# Interface replacements in a nanobody designed against a Shimia DUF6477 family protein

Target, a DUF6477 family protein from Shimia: MQDILAKLDRLNRPRLLVRAAKAGATEYARDQDLRRHISHRNLPQYSEALSYLYELENTVDQQRRNGSAAYSIVKHIDLLIAMLGEAQLLRATQSF

Starting nanobody binder (both chains numbered sequentially): QVQLVESGGGLVQPGGSLRLSCAASRSISSFLAVGWYRQAPGKERESVASHLRRGIIVYADSVKGRFTISRDNAKNTVYLQMNSLKPEDTAVYYCTTTDPNTFAMSWGQGTQVTVSS

The two are predicted to dock like this:
């Protein structure tokens, strides 16, 4: 399986979105921030959550590129915050 | 359901300034974001400025350095300070909020900004 963290490292997004997401991720709270994007009663484990978020984010970014009326910059940034937050948590579980 | 009322629009010469205000019918501190969109004739609505929780502020590239969004939670009011206005800024400006649970947006009725000599 392609390492999901490696996929995130190769993500190419406008600096404006990345900066906003990094700022928001410093206070990331899983139960608040992830639950907006995943409606399961039990939140999935970090890697599974990150895979779902990655696919959702690709869809939202396509809306941005296409100029879709459905695109929301707020939703996009909030989604990127959750992705960065889950990635930080996943990396922490892989510490030596 | 929140009611949003914009004010402060008008006619201004290029290079001029306007300050838009948006009064909300309930606490704005509970929203995921507050912000401003605009729609010029024959164009789609576009995001102008967004003020998310945790002090996150985002501007469209076309207004960066010229416009400043701010909020006063005690007064339930959102502001847009618009400096160095250009004819391209001519549009109806809408105050918006984004629900933290659904991402649904609420919209004001809009205020016209016209930049013309």
């Amino acid at each position: 399986m392609q390492d999901i963290l490696a996929k995130l490292d190769r993500l190419n997004r406008p600096r404006l979105l990345v900066r906003a997401a990094k700022a928001g991720a410093t206070e990331y709270a899983r139960d608040q921030d992830l639950r907006r994007h995943i409606s399961h009663r039990n939140l999935p484990q970090y890697s599974e959550a990150l895979s779902y978020l990655y696919e959702l984010e690709n869809t939202v970014d396509q809306q941005r590129r296409n100029g879709s009326a459905a695109y929301s910059i707020v939703k996009h940034i909030d989604l990127l915050i959750a992705m960065l937050g889950e990635a930080q948590l996943l990396r922490a579980t892989q510490s030596f | 359901q929140v009611q949003l009322v914009e004010s402060g629009g008008g006619l201004v010469q290029p290079g001029g300034s306007l300050r838009l205000s948006c009064a909300a019918s309930r606490s704005i501190s509970s929203f995921l974001a507050v912000g401003w969109y605009r729609q010029a004739p024959g164009k789609e609505r576009e995001s102008v400025a967004s003020h998310l929780r945790r002090g996150i502020i985002v501007y469209a590239d076309s207004v960066k350095g010229r416009f400043t969004i701010s909020r006063d939670n005690a007064k339930n009011t959102v502001y847009l300070q618009m400096n160095s206005l250009k004819p391209e800024d001519t549009a109806v400006y809408y105050c918006t909020t984004t629900d933290p649970n659904t991402f649904a947006m609420s919209w004001g009725q809009g205020t016209q900004v016209t930049v013309s000599s």

All structures and effects on binding reported here were computed, not measured in a laboratory.

## The hydrophobic surface around target V74

The A33I+T98I candidate was predicted to be far less able to bind than its parent, the starting design. Binder A33 (CDR1) and T98 (CDR3) had both rested against target V74. No reliable pose emerged, possibly because the larger isoleucines crowded this spot.

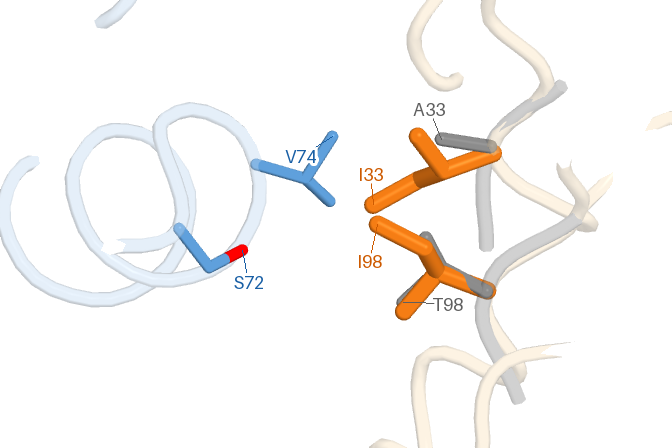
A33I+T98I overlaid on the parent's pose near target S72 and V74, with old side chains gray, new ones orange and target residues blue. The close-ups each come from a single predicted structure, whose polar contacts are dashed; a bond that most other predictions lack is treated as absent in the text.

T98Y+F103S produced much looser modelled binding than the parent. It put a large ring beside target V74 and removed the CDR3 ring that had lain against target R36, H37, K75 and D78. Either could explain the lack of a dependable pose.

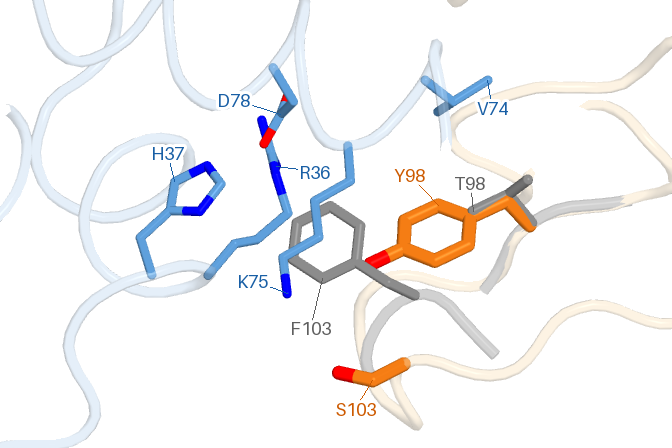
T98Y+F103S overlaid on the parent's pose near target R36, H37, V74, K75 and D78.

The predicted affinity of L32R+I56V came out far behind the parent's. Binder L32 (CDR1) had contacted target R36, V74 and D78, and I56 (CDR2) had covered target A20 and G24. The candidate could not be placed reliably; a positive charge near target R36 or reduced CDR2 packing may have contributed.

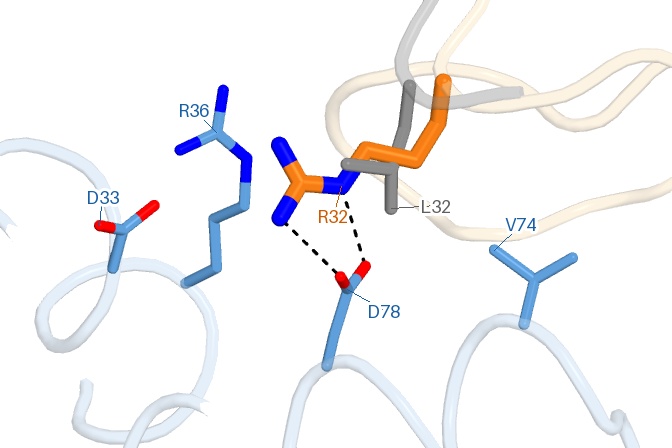
L32R with target D33, R36, V74 and D78.

## Target E27 and D33 and the surface around R36

With R54Q+F103Y, computed affinity decreased sharply. Binder R54 (CDR2) had formed salt bridges with target E27 and D33 and a hydrogen bond to the E27 backbone, whereas neutral glutamine only grazed them. Binder Y103 kept target K75 and hydrogen-bonded to D78, but lost the packing against R36 and H37.

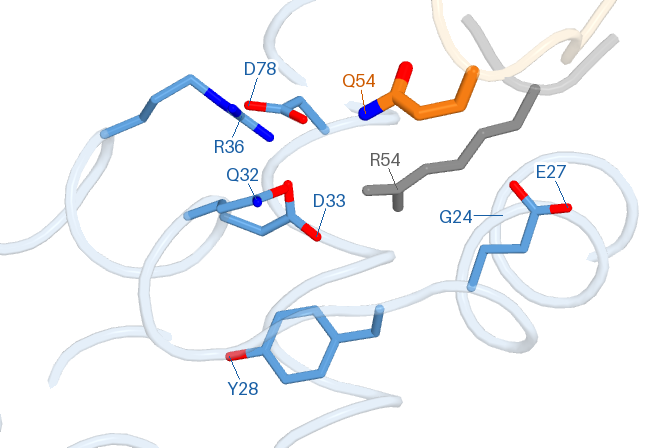
R54Q with target E27, D33, R36 and D78.

The R54N+Y59L change was predicted to hurt binding severely, and its pose was uncertain. Binder Y59 (CDR2) had only brushed target L16, so losing the long, charged side chain at 54 seemed the likelier cause.

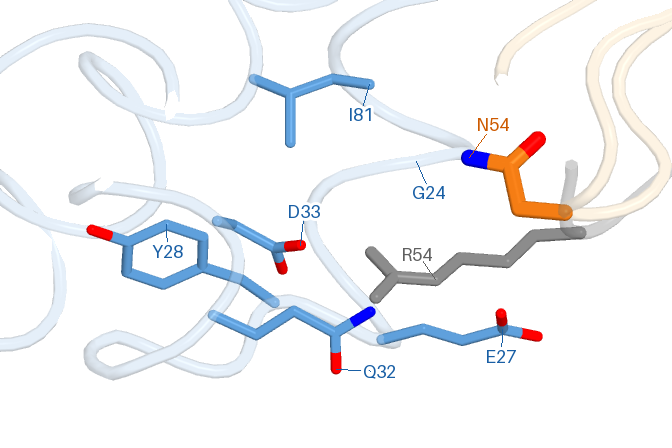
R54N with target G24, E27, Q32 and D33.

L32V+Y59D was classed as strongly affinity-lowering in the prediction, with no credible pose. Valine may have been too short to span target R36, V74 and D78, while aspartate introduced a charge near hydrophobic target L16.

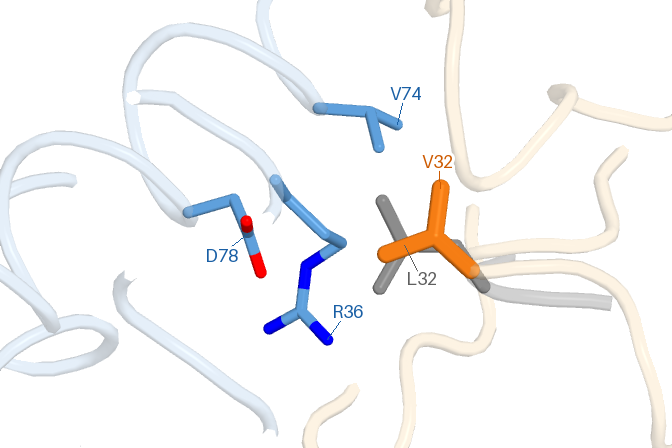
L32V with target R36, V74 and D78.

R54M+F103E was expected to leave the binder less able to bind. Methionine lay against target G24 and E27 but could not form salt bridges. Glutamate retained target R36 and K75, lost H37 and brought a like charge near D78. Binder I56 also lost target G24. New contacts from binder V58 to target I73 and from the binder P100 backbone to target R36 apparently did not compensate.

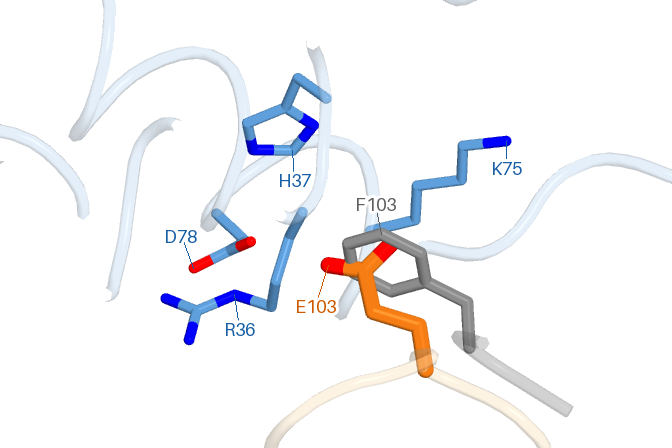
F103E with target R36, H37, K75 and D78.

## CDR1 and CDR2 along the target helices

L32I+S50T produced looser predicted binding than the parent. Isoleucine kept target R36 and D78 but lost V74, and CDR2 position 50 remained marginal to target I73 and V74. However, binder R53 gained salt bridges with target D33 and D78, and binder F103 reached target V74, so the contacts did not clearly explain the decline.

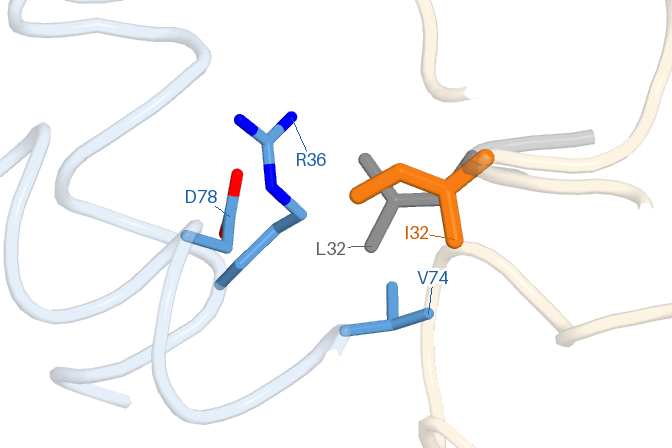
L32I with target R36, V74 and D78.

The modelled affinity of A33V+R54K fell far behind the parent's, and no trustworthy pose was found. Lysine preserved the charge facing target E27 and D33, which cast suspicion on the added bulk of valine against target V74.

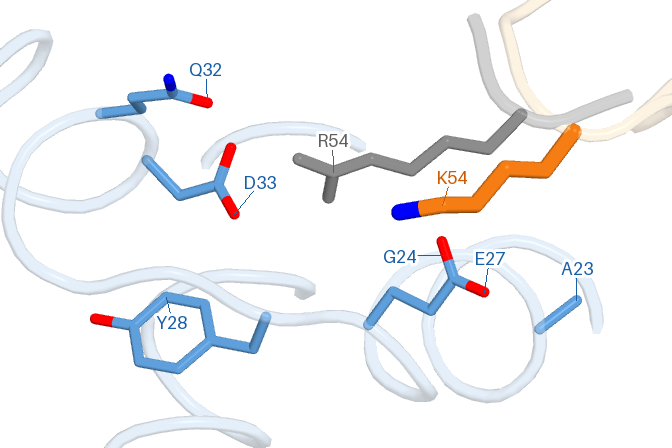
R54K with target G24, E27, Q32 and D33.

As a result of R54Q+F103I, predicted affinity dropped steeply. The candidate gave up both the charge paired with target E27 and D33 and the flat ring beside target R36 and H37. Without a reliable pose, their contributions could not be separated.

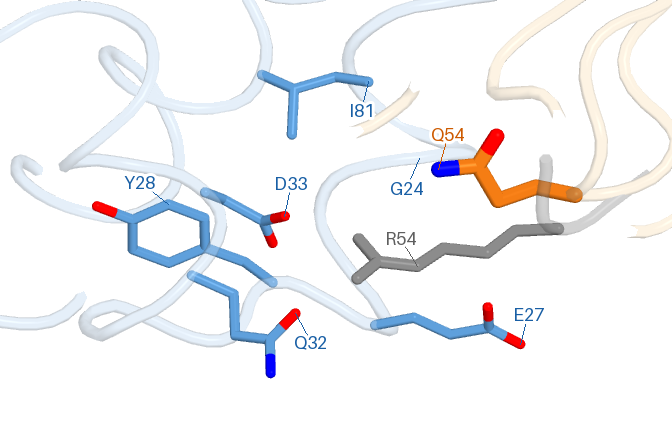
R54Q with target G24, E27, Q32 and D33.

The S50G+V58K change was computed to hurt binding greatly and left the pose unresolved. Binder V58 (CDR2) had nestled against target L16 and I77, a hydrophobic patch probably ill suited to lysine. Binder S50 had made little contact, although glycine could have loosened the backbone.

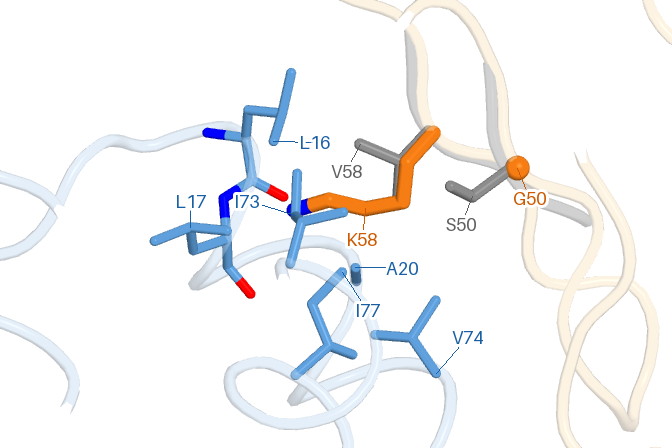
S50G+V58K overlaid on the parent's pose near target L16, A20, I73, V74 and I77.

## CDR3 near target Q32 and R36

P100Y+F103L was predicted to be affinity-enhancing and became the parent. Binder P100 had scarcely reached target R36, whereas Y100 hydrogen-bonded to target Q32 and, through its own backbone, to R36. Binder L103 kept target R36 and K75 but lost H37 and D78. An unfavorable approach of binder R53 to target R36 also disappeared. Tyrosine's reach plausibly helped, although neither replacement was tested alone.

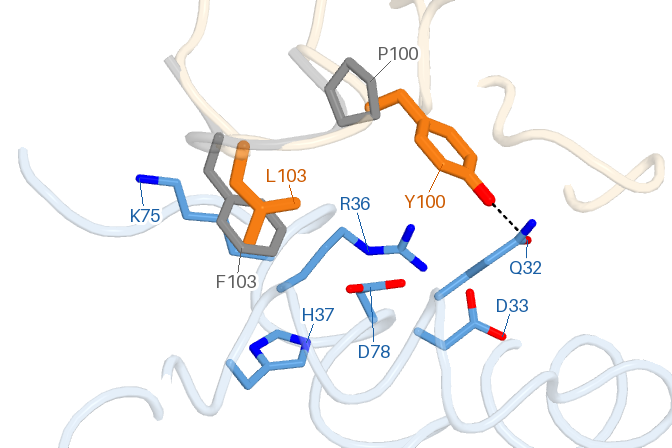
P100Y+F103L with target Q32, R36, H37, K75 and D78.

The L32K+Y100S candidate was predicted to be far less able to bind than this new parent. Lysine replaced the leucine lying on target V74 and D78, and serine was probably too short to reach target Q32. The model settled on no convincing pose.

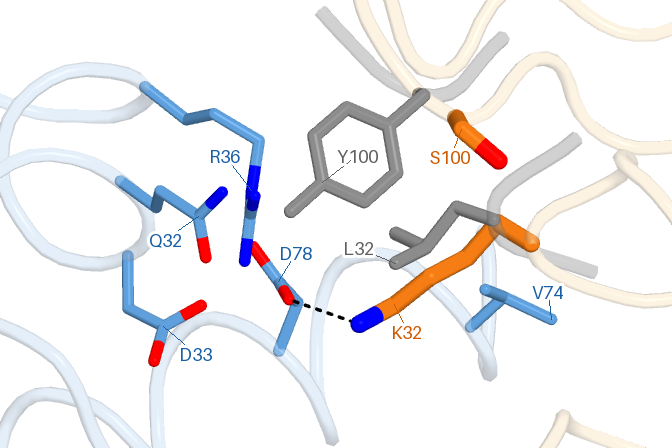
L32K+Y100S with target Q32, R36, V74 and D78.

L52Y+Y100K gave looser computed binding than the parent. Binder L52 (CDR2) had contacted target V74 and I77; tyrosine kept V74, traded I77 for D78 and I81, and hydrogen-bonded to D78. Binder K100 lost the hydrogen bonds to target Q32 and R36. Elsewhere, binder L32 lost target V74, and binder R54 lost its bonds to target D33 and the E27 backbone. Binder R53 paired with target D33 but again approached the like-charged R36, suggesting a less favorable arrangement overall.

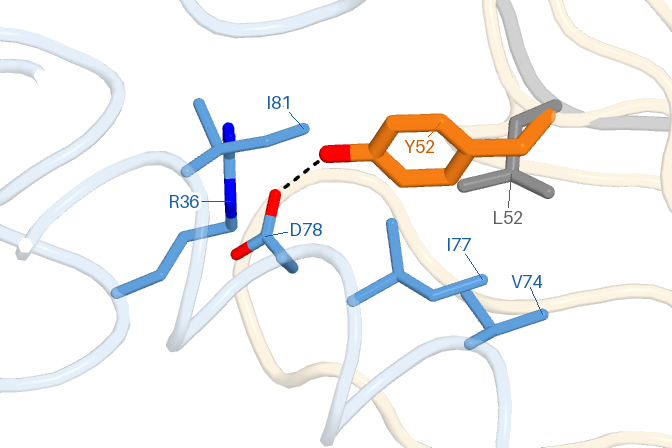
L52Y with target V74, I77, D78 and I81.

The expected affinity of R54V+Y100N came out far behind the parent's. Binder V54 only skimmed target E27 and N100 only skimmed target R36, while binder L52 lost target I77. The shorter side chains had forfeited the salt bridges and hydrogen bonds at these positions, a likely cause of the drop.

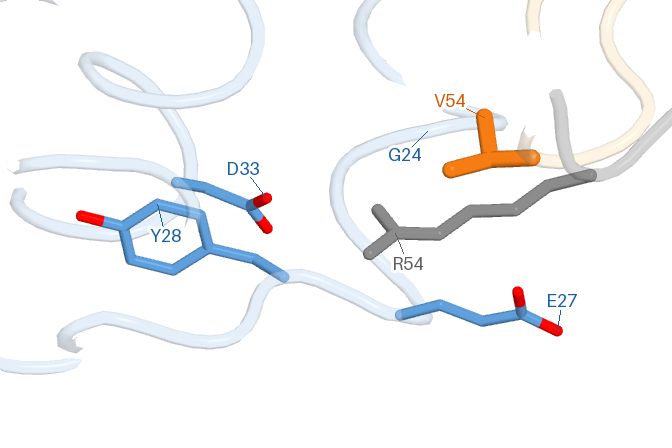
R54V with target G24, E27, Y28 and D33.

## The loops around target V74, I77 and D78

With L32H+A33L, modelled affinity decreased sharply and no dependable pose remained. Both original CDR1 residues had contacted target V74. Histidine added polarity there, and leucine, like isoleucine and valine earlier, may have overfilled position 33.

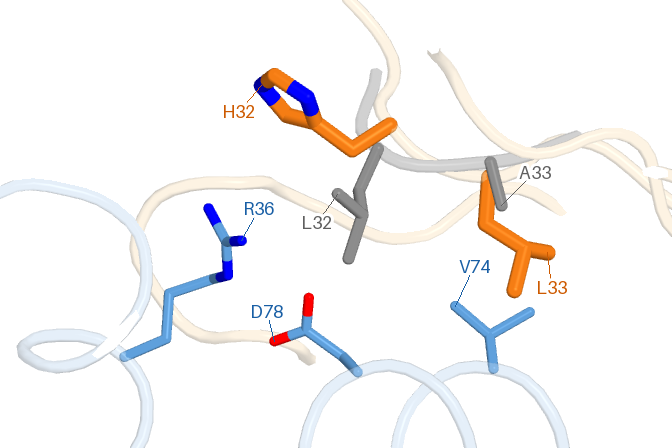
L32H+A33L overlaid on the parent's pose near target R36, V74 and D78.

The L52F+R54K change was predicted to help binding and was carried forward. Binder F52 retained target V74 and I77, offering a larger nonpolar surface without tyrosine's hydroxyl. Binder K54 kept the bonds to target D33 and the E27 backbone, but lost the packing and salt bridge with E27. No contact gained at either position explained the improvement, though closer phenylalanine packing was possible. Lysine's acceptability here further implicated A33V in the earlier A33V+R54K result.

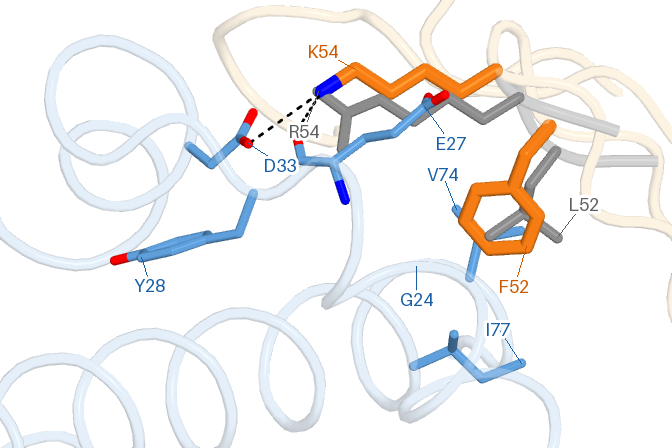
L52F+R54K with target E27, D33, V74 and I77.

I56L+L103F was computed to be affinity-enhancing relative to that parent and was retained. The restored binder F103 regained target H37 and D78 alongside R36 and K75. Binder I56 had lain against target A20, A23 and G24, which leucine touched only lightly. Binder Y100 exchanged its hydrogen bond to target Q32 for one to R36. The ring's broader coverage was a plausible, though not isolated, source of the gain.

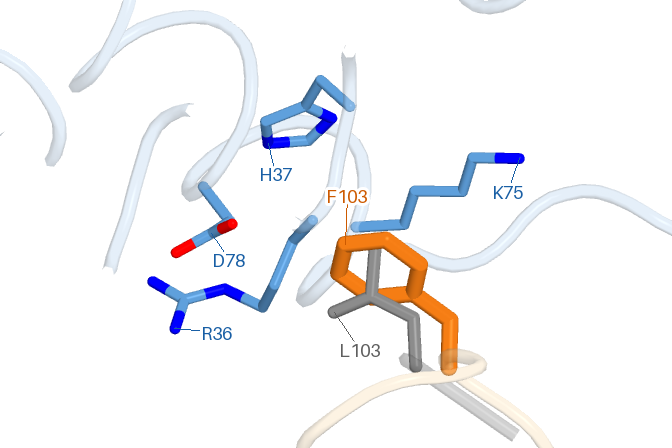
L103F with target R36, H37, K75 and D78.

## The complete interface

The best design carried L52F+R54K+I56L+P100Y relative to the start. It was predicted to bind far better, with a confidently modelled interface.

Final binder sequence: QVQLVESGGGLVQPGGSLRLSCAASRSISSFLAVGWYRQAPGKERESVASHFRKGLIVYADSVKGRFTISRDNAKNTVYLQMNSLKPEDTAVYYCTTTDYNTFAMSWGQGTQVTVSS

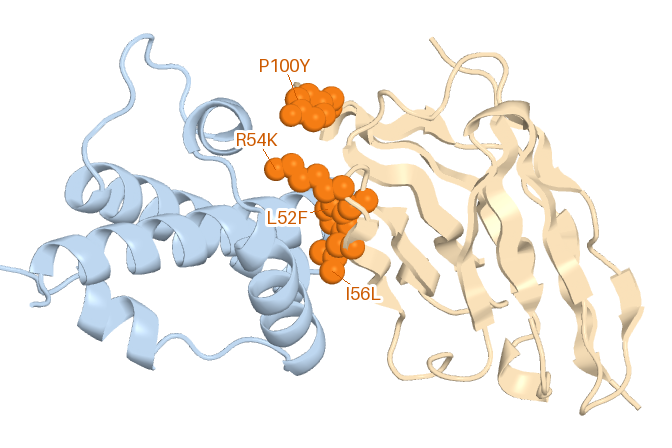
The final complex, with the target pale blue, the binder pale orange and side chains differing from the start as orange spheres.

Because replacements came in pairs, preferences at single positions were inferences. The predictions favored a hydrophobic center, with binder L32, A33, F52 and T98 around target V74, F52 also on target I77, and V58 on target L16, A20 and I77. Around it, they favored a long, positive side chain at binder 54 for target D33 and the E27 backbone, tyrosine at 100 for hydrogen bonding to target R36, and phenylalanine at 103 across target R36, H37, K75 and D78, where leucine was also tolerated. In the final model, the binder framework added S47 against target I73 and a salt bridge from D61 to target R19, although binder K64 lay near that same positive charge.

On the binder, the predictions disfavored candidates that enlarged 33 or 98, replaced L32, put a charge at 58, removed the charge at 54, exchanged Y100 for serine, asparagine or lysine, or put a polar or β-branched side chain at 103.